User: The target is DNA mimic protein DMP19 C-terminal domain-containing protein, from Paenibacillus.

Target sequence: MGRLILRSVMNIKDLINKLLPVDRLSMMSGEEIVEHIALHIYKDHFSDRREHFEQLPEVLRDIILVIDLDTELNMNGITGYLENSSGCYFEETMETLERIQFREDLNIMKKIKTVLMTNGISLQKLRGNRSSLTEYQISNFLETHGRTISDVMDLIETEAEQLYLYHEENNIFEYLFKYVEANKDKLILTSKTLKDGK

Starting minibinder: MKKYDPDSIMSLKRIIFYLKFGKDKDPETAKSKQNFARRASGMSAEDKEELLEKFREILEKDPVMNALSPEEKKEIIEILKEILAEN

Backbone model:
């Protein structure tokens, strides 16, 4: 059955309603807000967050990108992260890491970007190759992209071996929680505006 | 990139909900389950069991998991056992 089942894409108001308990945000900590979003993304289908991403409040986008980075790296590794829809936001994810002041792994991600650029590898092409698979075709990376791209990605995996989000003193989620707490009023205001249709 | 590291409680909670509510027919979801198993394959049997125990502890003790029935929690554990048993 795969992804051929068509469904209605929810509008931005419905998406905000699903992701954020806007009326309760002032009573929630940054950690509680992030956890709520993380749970609801996986309950109510991921693609809707992509359809409206550019319209979402900046703080909400930051939360989504950190959640995606963490989940994709743990499930898929760096090459899967770049290959999947998350890879569309590689540049914005690096901006988010800088914005939340989580810089430990940002330099490693910059090196990965350099390897891609130096070898002429387009993330858009990676995702294009991926999306041309049929719904029942599950393929390894070499079969999907060919030898040349696979060799560059092996190099990228080597560069990415030092990526680690959960150092005791530099846990990415501790940085995100502090950032969300500090920007909670902005998140409330901009999310209420979008929920109300303004 | 480092192998999967089981110390992140937040990541473990998201994996639980991803496995419970992710759609198996989504190509990205199906590939992600495969990739998770592959990345775990470098772990010793002891490390895999320790990881599974961390998932059990979260399911049992974390208040967010009260949204899941006991039957749903057992289902998730069986899925995790299946994924971690692949080499």
């Amino acid at each position: 059955m795969g992804r051929l089942i068509l469904r209605s894409v929810m509008n931005i108001k419905d998406l905000i309603n699903k992701l954020l308990p806007v009326d309760r945000l002032s009573m929630m900590s940054g950690e509680e807000i992030v956890e709520h979003i993380a749970l609801h993304i996986y309950k109510d289908h991921f693609s809707d967050r992509r359809e409206h991403f550019e319209q979402l409040p900046e703080v909400l986008r930051d939360i989504i990108l950190v959640i995606d980075l963490d989940t994709e790296l743990n499930m898929n590794g760096i090459t899967g992260y770049l290959e999947n829809s998350s890879g569309c936001y590689f540049e914005e994810t690096m901006e988010t890491l800088e914005r939340i002041q989580f810089r430990e792994d940002l330099n490693i991600m910059k090196k990965i970007k350099t390897v891609l650029m130096t070898n002429g590898i387009s993330l858009q092409k990676l995702r294009g190759n991926r999306s041309s698979l049929t719904e029942y075709q599950i393929s390894n990376f070499l079969e999907t992209h060919g030898r040349t791209i696979s060799d560059v990605m092996d190099l990228i995996e080597t560069e990415a071996e030092q990526l680690y989000l959960y150092h005791e003193e530099n846990n990415i989620f501790e940085y995100l929680f502090k950032y969300v707490e500090a920007n909670k009023d902005k998140l409330i205001l901009t999310s209420k505006t979008l929920k109300d249709g303004k | 990139m480092k192998k999967y590291d089981p110390d992140s409680i937040m990541s473990l909670k998201r994996i639980i909900f991803y496995l419970k509510f992710g759609k198996d027919k989504d190509p990205e979801t199906a590939k992600s389950k495969q990739n998770f198993a592959r990345r775990a394959s470098g772990m010793s049997a002891e490390d895999k069991e320790e990881l599974l125990e961390k998932f059990r502890e979260i399911l049992e003790k974390d208040p967010v998991m009260n949204a899941l029935s006991p039957e749903e929690k057992k289902e998730i554990i069986e899925i995790l056992k299946e994924i971690l048993a692949e080499n």

Expert: Every structure and outcome here is computed by a prediction model, and none is measured.

User: In the binder, loop residue Asp26 has no stable target contact, while Phe36 in helix 2 packs against target Met75 and shares a backbone hydrogen bond with it. Does p.Asp26Asn + p.Phe36Leu improve complementarity?

Expert: No, predicted binding worsens. The variant has no reliable pose, so its contacts are unknown. Leucine may cover Met75 less well than the aromatic ring, but either mutation could be responsible. The starting design remains the parent sequence.

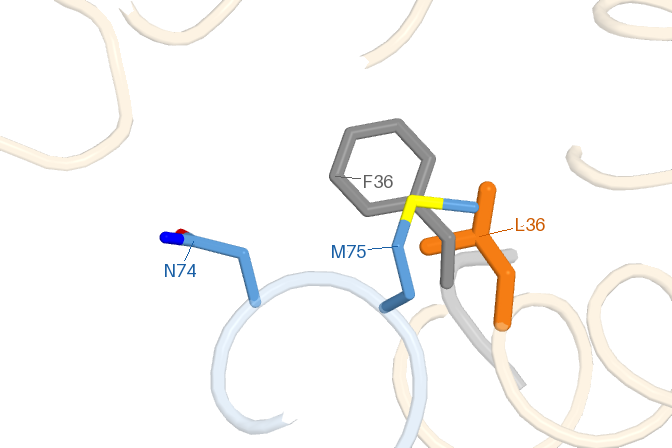
The p.Phe36Leu site beside target Asn74 and Met75, with the old side chain gray, the new one orange and target residues blue. Each close-up shows one of several predicted models, with close polar atoms joined by dashes; the description keeps to bonds found in a majority of the models.

User: Binder Lys31, in helix 2, lies against target Arg130 and hydrogen-bonds to the backbone of target Ser139. Which way does p.Lys31Arg shift affinity?

Expert: Upward; predicted affinity rises, and this becomes the parent sequence. Arg31 still packs on Arg130 despite their like charges. The pose shifts, and binder Tyr4, Asp5 and Tyr18 lose contacts with target Asn74, Tyr164 and Phe46, respectively. Arginines can stack their flat ends, which might help, but the contacts do not clearly explain the gain.

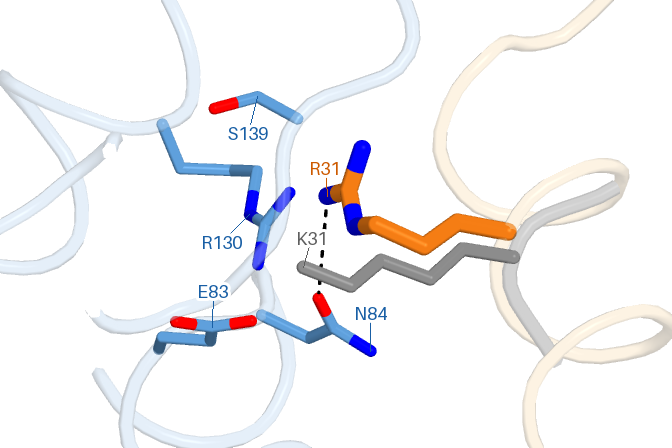
The p.Lys31Arg site with target Glu83, Asn84, Arg130 and Ser139.

User: In the binder's opening loop, Tyr4 now packs on target Leu73 and hydrogen-bonds to the backbone of target Ala160, while Asp5 grazes target Tyr166. Does p.Tyr4Asn + p.Asp5Gln weaken the hold?

Expert: No, the modelled hold becomes firmer, and both mutations join the parent sequence. Asn4 only brushes target Leu73 and Asn74, Gln5 has no lasting contact, and binder Arg39 loses a hydrogen bond to the Asn74 backbone. These losses do not explain the improvement, and neither mutation can be credited alone.

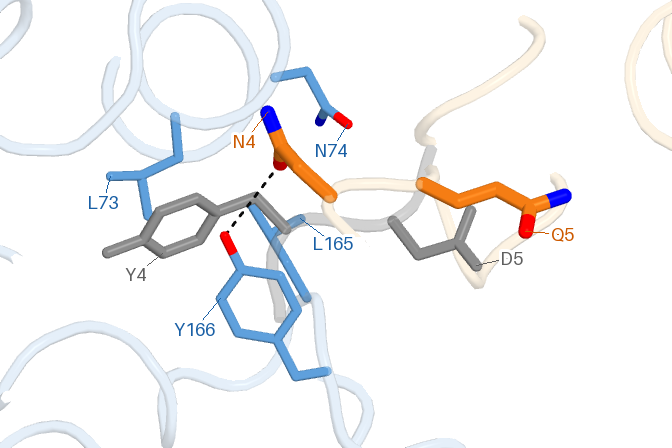
The p.Tyr4Asn + p.Asp5Gln sites near target Leu73, Asn74 and Tyr166, with the old binder laid onto the new pose.

User: Binder Arg39, in helix 2, rests on target Asn76. Does p.Arg39Gln make a better fit?

Expert: No, computed binding worsens, so Arg39 stays. Gln39 hydrogen-bonds to the backbone of target Asn74 and Met75, and binder Ser32 gains packing on Met75. Arginine's reach or charge may matter more than these additions.

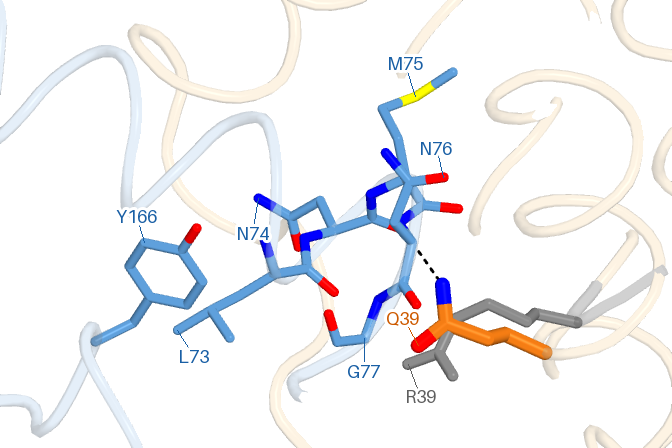
The p.Arg39Gln site with target Asn74, Met75 and Asn76.

User: Binder Arg14, in helix 1, packs on target Ala38 and Ile67 and hydrogen-bonds to target Thr71. Binder Gln34, in helix 2, skims target Ile138. Where does p.Arg14Glu + p.Gln34Phe move affinity?

Expert: Downward; predicted affinity drops sharply, and the pair is discarded. No dependable pose emerges. Glutamate would bring a negative charge into a partly hydrophobic site near target Asp70, a plausible penalty, though Phe34 may contribute too.

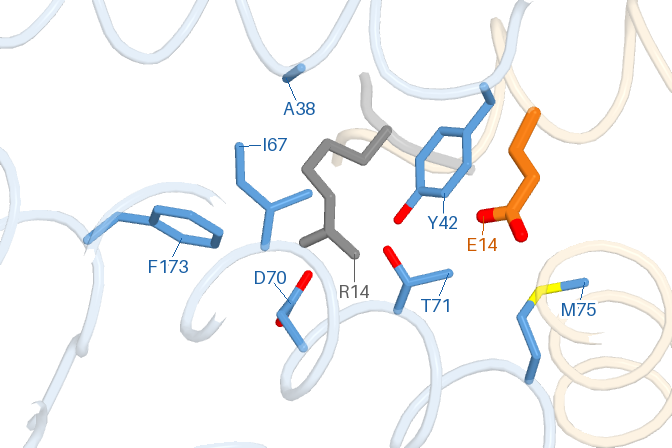
The p.Arg14Glu site among target Ala38, Ile67, Asp70 and Thr71, with the variant laid onto the earlier design's pose.

User: Binder Ser32, in helix 2, hydrogen-bonds to target Asn76. Does p.Ser32Pro loosen the grip?

Expert: Yes, the modelled grip is much weaker, so Ser32 stays. Pro32 packs on Asn76 without the hydrogen bond, and the pose moves. Some contacts form elsewhere, but binder Pro27 leaves target Glu135 and binder Glu28 leaves target Asn84. Proline lacks both a hydroxyl and a backbone NH, so it probably disturbs the helix as well as removing the bond.

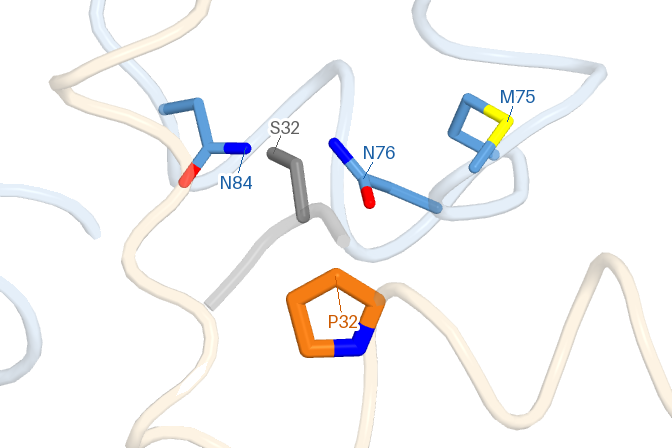
The p.Ser32Pro site with target Met75, Asn76 and Asn84.

User: Binder Ile15, in helix 1, sits against target Asn74. Does p.Ile15Ala improve complementarity?

Expert: No, predicted binding is far worse, and the parent sequence stands. The variant cannot be placed with confidence. Alanine's single methyl group probably leaves a gap where isoleucine supports the interface or the binder's own fold.

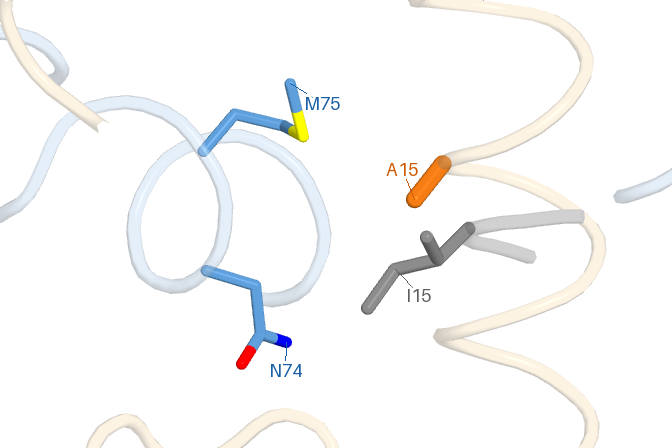
The p.Ile15Ala site beside target Asn74 and Met75.

User: Binder Lys2, in the opening loop, makes no persistent target contact. Which direction does affinity take with p.Lys2Ala?

Expert: Neither; predicted affinity is about the same. Ala2 also stays clear of the target, so this side chain seems to matter little. The parent sequence keeps Lys2.

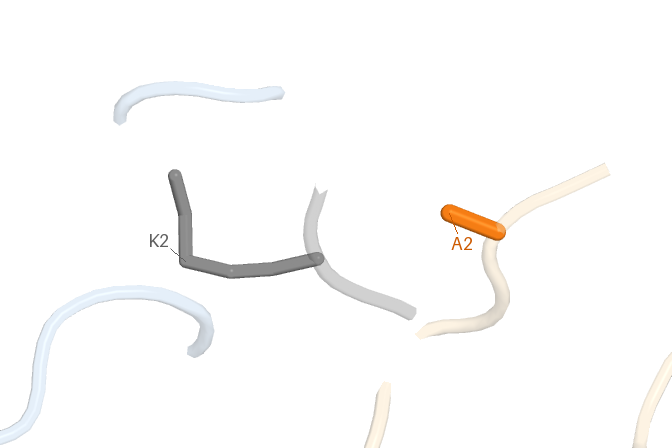
The p.Lys2Ala site, with the old binder laid onto the new pose and no target residue close enough to draw.

User: Binder Asn35, in helix 2, both packs on and hydrogen-bonds to target Asn76. Does p.Asn35Tyr reduce the hold?

Expert: Yes, the computed hold is greatly reduced, so Asn35 stays. Tyr35 keeps the packing but loses the hydrogen bond, and new contact between binder Phe21 and target Tyr42 does not compensate. A small amide can donate and accept bonds at close range, which probably suits Asn76 better than a bulky ring.

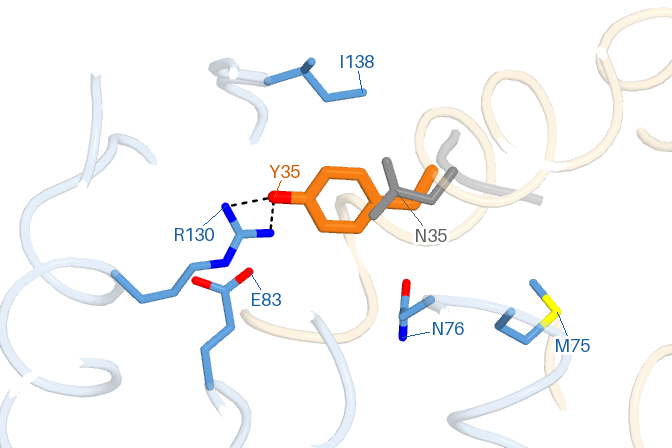
The p.Asn35Tyr site with target Met75, Asn76, Arg130 and Ile138.

User: Binder Pro6, in the opening loop, lightly touches target Asn74. Does p.Pro6Asn improve the fit?

Expert: No, predicted binding worsens, and Pro6 is retained. Asn6 brushes target Tyr166 instead, and binder Ser32 gains packing on target Met75. The contacts explain little, though proline's rigidity may help organize the loop.

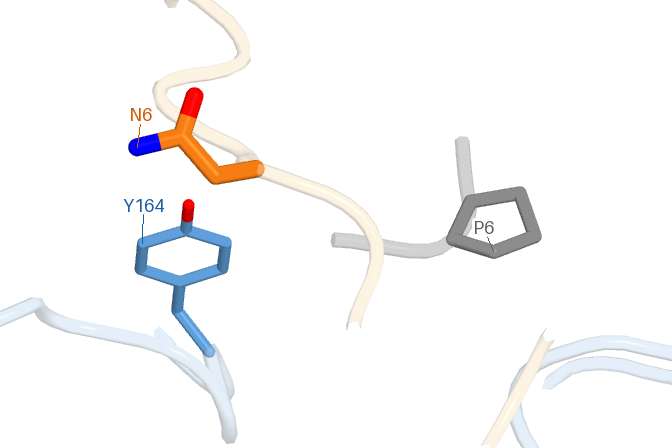
The p.Pro6Asn site near target Tyr164, with the old binder laid onto the new pose.

User: Binder Tyr18, in helix 1, packs on target Tyr42, Thr71 and Met75, and binder Asn35 has its hydrogen bond to target Asn76. How does p.Tyr18Phe + p.Asn35Glu shift affinity?

Expert: Downward; affinity is expected to drop, and neither mutation is kept. Phe18 retains Tyr42 and Met75 but loses Thr71. Glu35 touches Asn76 without bonding to it. That echoes the tyrosine variant at 35 and suggests the bond matters, but the missing hydroxyl at 18 could also count.

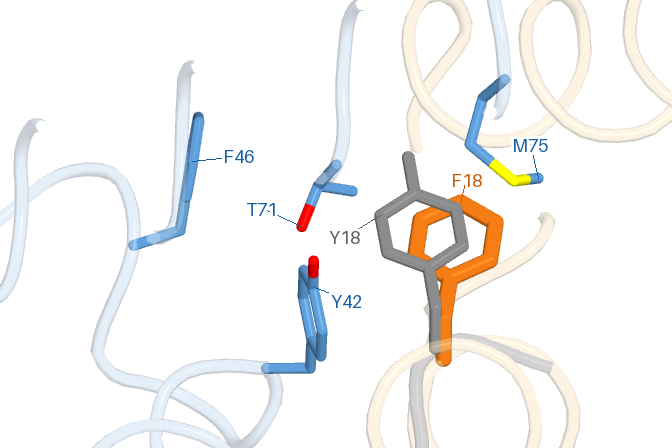
The p.Tyr18Phe site with target Tyr42, Phe46, Thr71 and Met75.

User: Binder Glu28, in helix 2, sits near the like-charged target Glu72. It packs on target Asn84 and Ser85 and hydrogen-bonds to Ser85's side chain and backbone. Does p.Glu28Ala weaken the hold?

Expert: Yes, the modelled hold is far weaker, so Glu28 stays. Ala28 makes no stable contact, although binder Phe21 and Arg39 gain packing on target Tyr42 and Gly77, respectively. The bonds to Ser85 apparently outweigh any repulsion from Glu72.

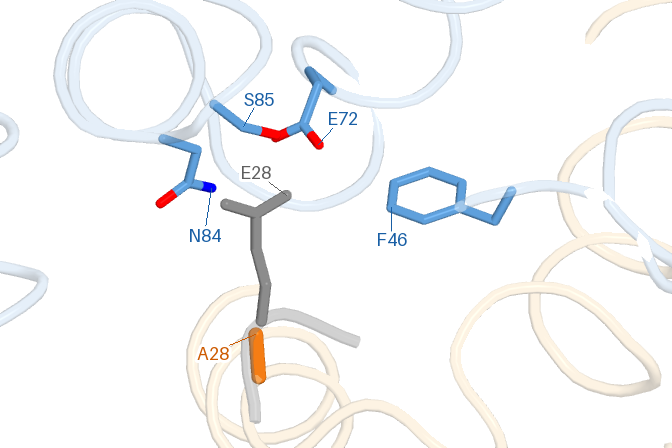
The p.Glu28Ala site with target Glu72, Asn84 and Ser85.

User: Binder Gln34 has only its glancing contact with target Ile138. Does p.Gln34Asn improve complementarity?

Expert: No, computed binding worsens, and Gln34 remains. The shorter Asn34 has no steady contact. So light a touch hardly explains the drop; asparagine's poorer fit to helices may contribute.

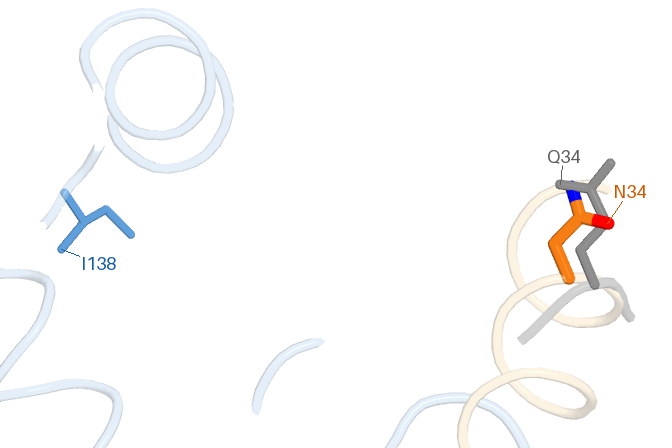
The p.Gln34Asn site beside target Ile138.

User: Binder Met1, at the tip of the opening loop, has no regular target contact, while binder Glu28 engages target Asn84 and Ser85 near Glu72. Which way does p.Met1His + p.Glu28Arg move affinity?

Expert: Downward; predicted affinity falls steeply, and the parent sequence is unchanged. His1 stays clear of the target. Arg28 merely grazes target Arg130, with no salt bridge to Glu72. The mutations are not separated here, but the alanine variant at 28 points to the lost Ser85 bonds as the likely cause.

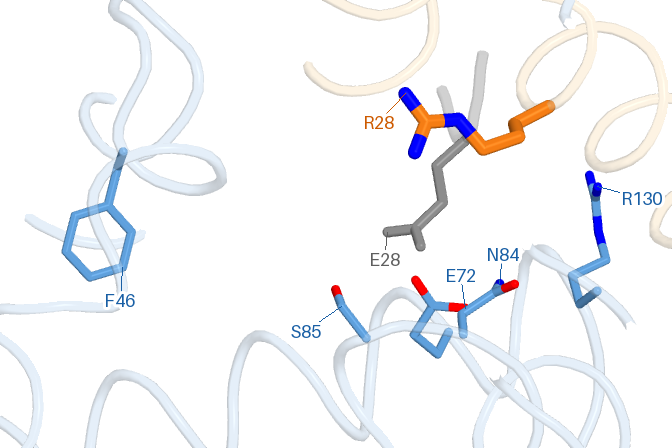
The p.Glu28Arg site with target Glu72, Asn84, Ser85 and Arg130.

User: Binder Arg14 still contacts target Ala38 and Ile67 and bonds to target Thr71. Does p.Arg14Lys loosen the grip?

Expert: No, the predicted grip becomes firmer, and Lys14 enters the parent sequence. It packs on target Tyr42, Ile67, Asp70 and Thr71, keeps the Thr71 hydrogen bond and forms a salt bridge with Asp70. Binder Arg39 also regains its bond to the target Asn74 backbone. The slimmer side chain may fit this site more easily than arginine's broad end.

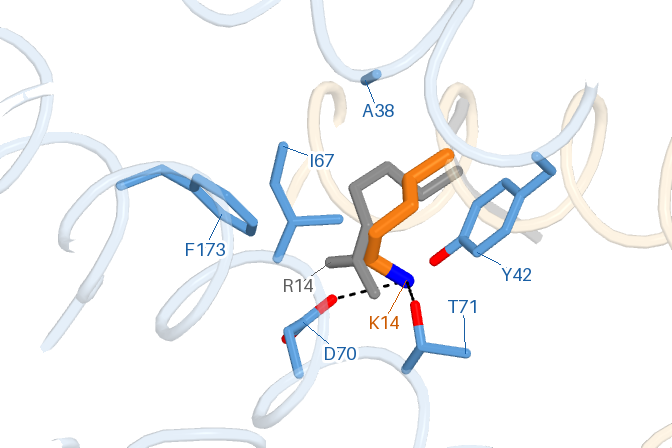
The p.Arg14Lys site among target Tyr42, Ile67, Asp70 and Thr71.

User: Binder Lys14 now has that packing, the salt bridge to target Asp70 and the bond to target Thr71. Does p.Lys14Ile make a better fit?

Expert: Yes, modelled binding improves, and Ile14 joins the parent sequence. Both polar bonds disappear. Ile14 packs on target Ile67 and Phe173, and binder Met10 gains contact with target Val34. Burying a charge costs favorable interactions with water, so hydrophobic packing here is probably worth more than the salt bridge. That reading also fits the arginine and glutamate results.

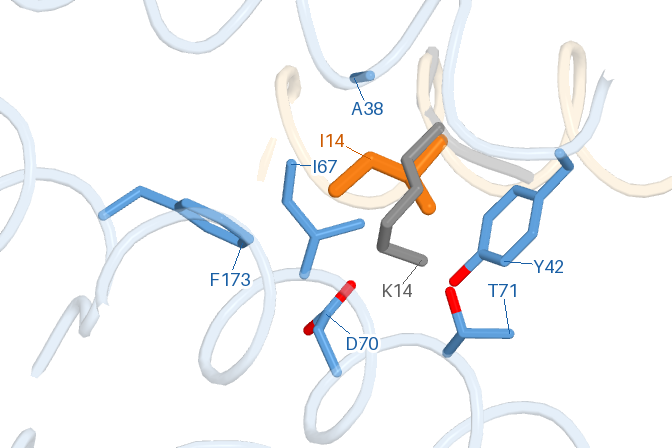
The p.Lys14Ile site among target Ile67, Asp70, Thr71 and Phe173.

User: Binder Asn4, in the opening loop, now has no consistent target contact. How does p.Asn4Asp shift affinity?

Expert: In neither direction; predicted affinity is essentially unchanged, and Asn4 stays. Asp4 makes no steady contact either, which probably explains why the charge is tolerated. Binder Arg39 loses its bond to the target Asn74 backbone at no evident cost.

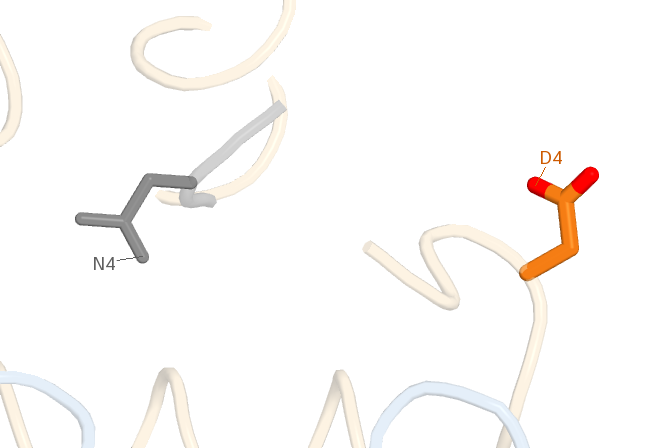
The p.Asn4Asp site, with the old binder laid onto the new pose and no target residue near enough to draw.

User: Binder Ser8, in the same loop, skims target Asn171 and Phe173. Does p.Ser8Asn reduce the hold?

Expert: No, the computed hold is about the same, and Ser8 is kept. Asn8 brushes the same residues, while binder Arg39 again loses its bond to the target Asn74 backbone. This edge of the interface seems to accept either small polar side chain.

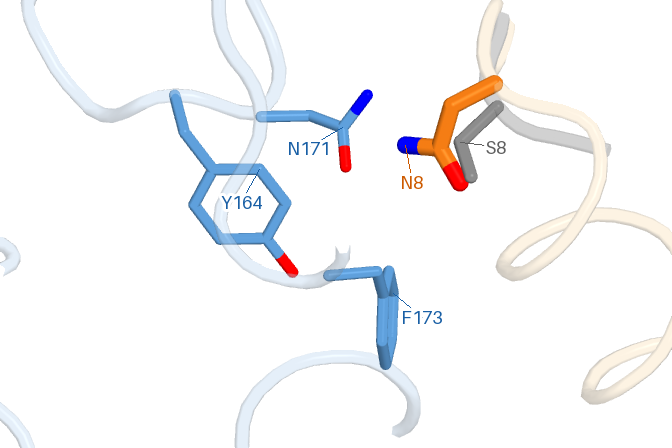
The p.Ser8Asn site with target Tyr164, Asn171 and Phe173.

User: Which design is best overall?

Expert: The one carrying p.Tyr4Asn + p.Asp5Gln + p.Arg14Ile + p.Lys31Arg. It is predicted to bind far better than the starting design, with a confidently modelled interface.

Its sequence: MKKNQPDSIMSLKIIIFYLKFGKDKDPETARSKQNFARRASGMSAEDKEELLEKFREILEKDPVMNALSPEEKKEIIEILKEILAEN

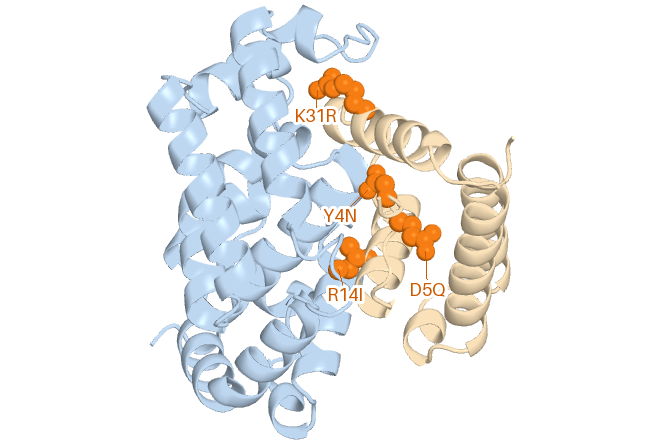
The whole final complex, with the target pale blue, the binder pale orange and side chains that differ from the start as orange spheres.

User: What does this target want from a binder?

Expert: The predictions favor a largely hydrophobic helix 1. Binder position 14 does best with isoleucine against target Ile67 and Phe173, ahead of lysine and then arginine. Position 15 appears to need bulk against target Asn74 and Met75. Binder Tyr18 and, from helix 2, Phe36 also cover Met75, though both were changed only in pairs. Binder Met10, Phe17 and Phe21 add packing, and Lys13 forms a salt bridge with target Glu35, but these are untested.

On helix 2, the predictions favor well-placed polar side chains: binder Glu28 bonding to target Ser85, and binder Ser32 and Asn35 bonding to target Asn76. Arginine is preferred at binder positions 31 and 39, and glutamine at 34. In the opening loop, positions 2, 4 and 8 tolerate the swaps tried, while Pro6 is worth keeping.

The predictions argue against alanine at binder positions 15 and 28, proline at 32, a bulky ring at 35 and probably an acid at 14. They also caution against judging by charge alone: Glu28 is favored beside another acid, while position 14 does better without its salt bridge.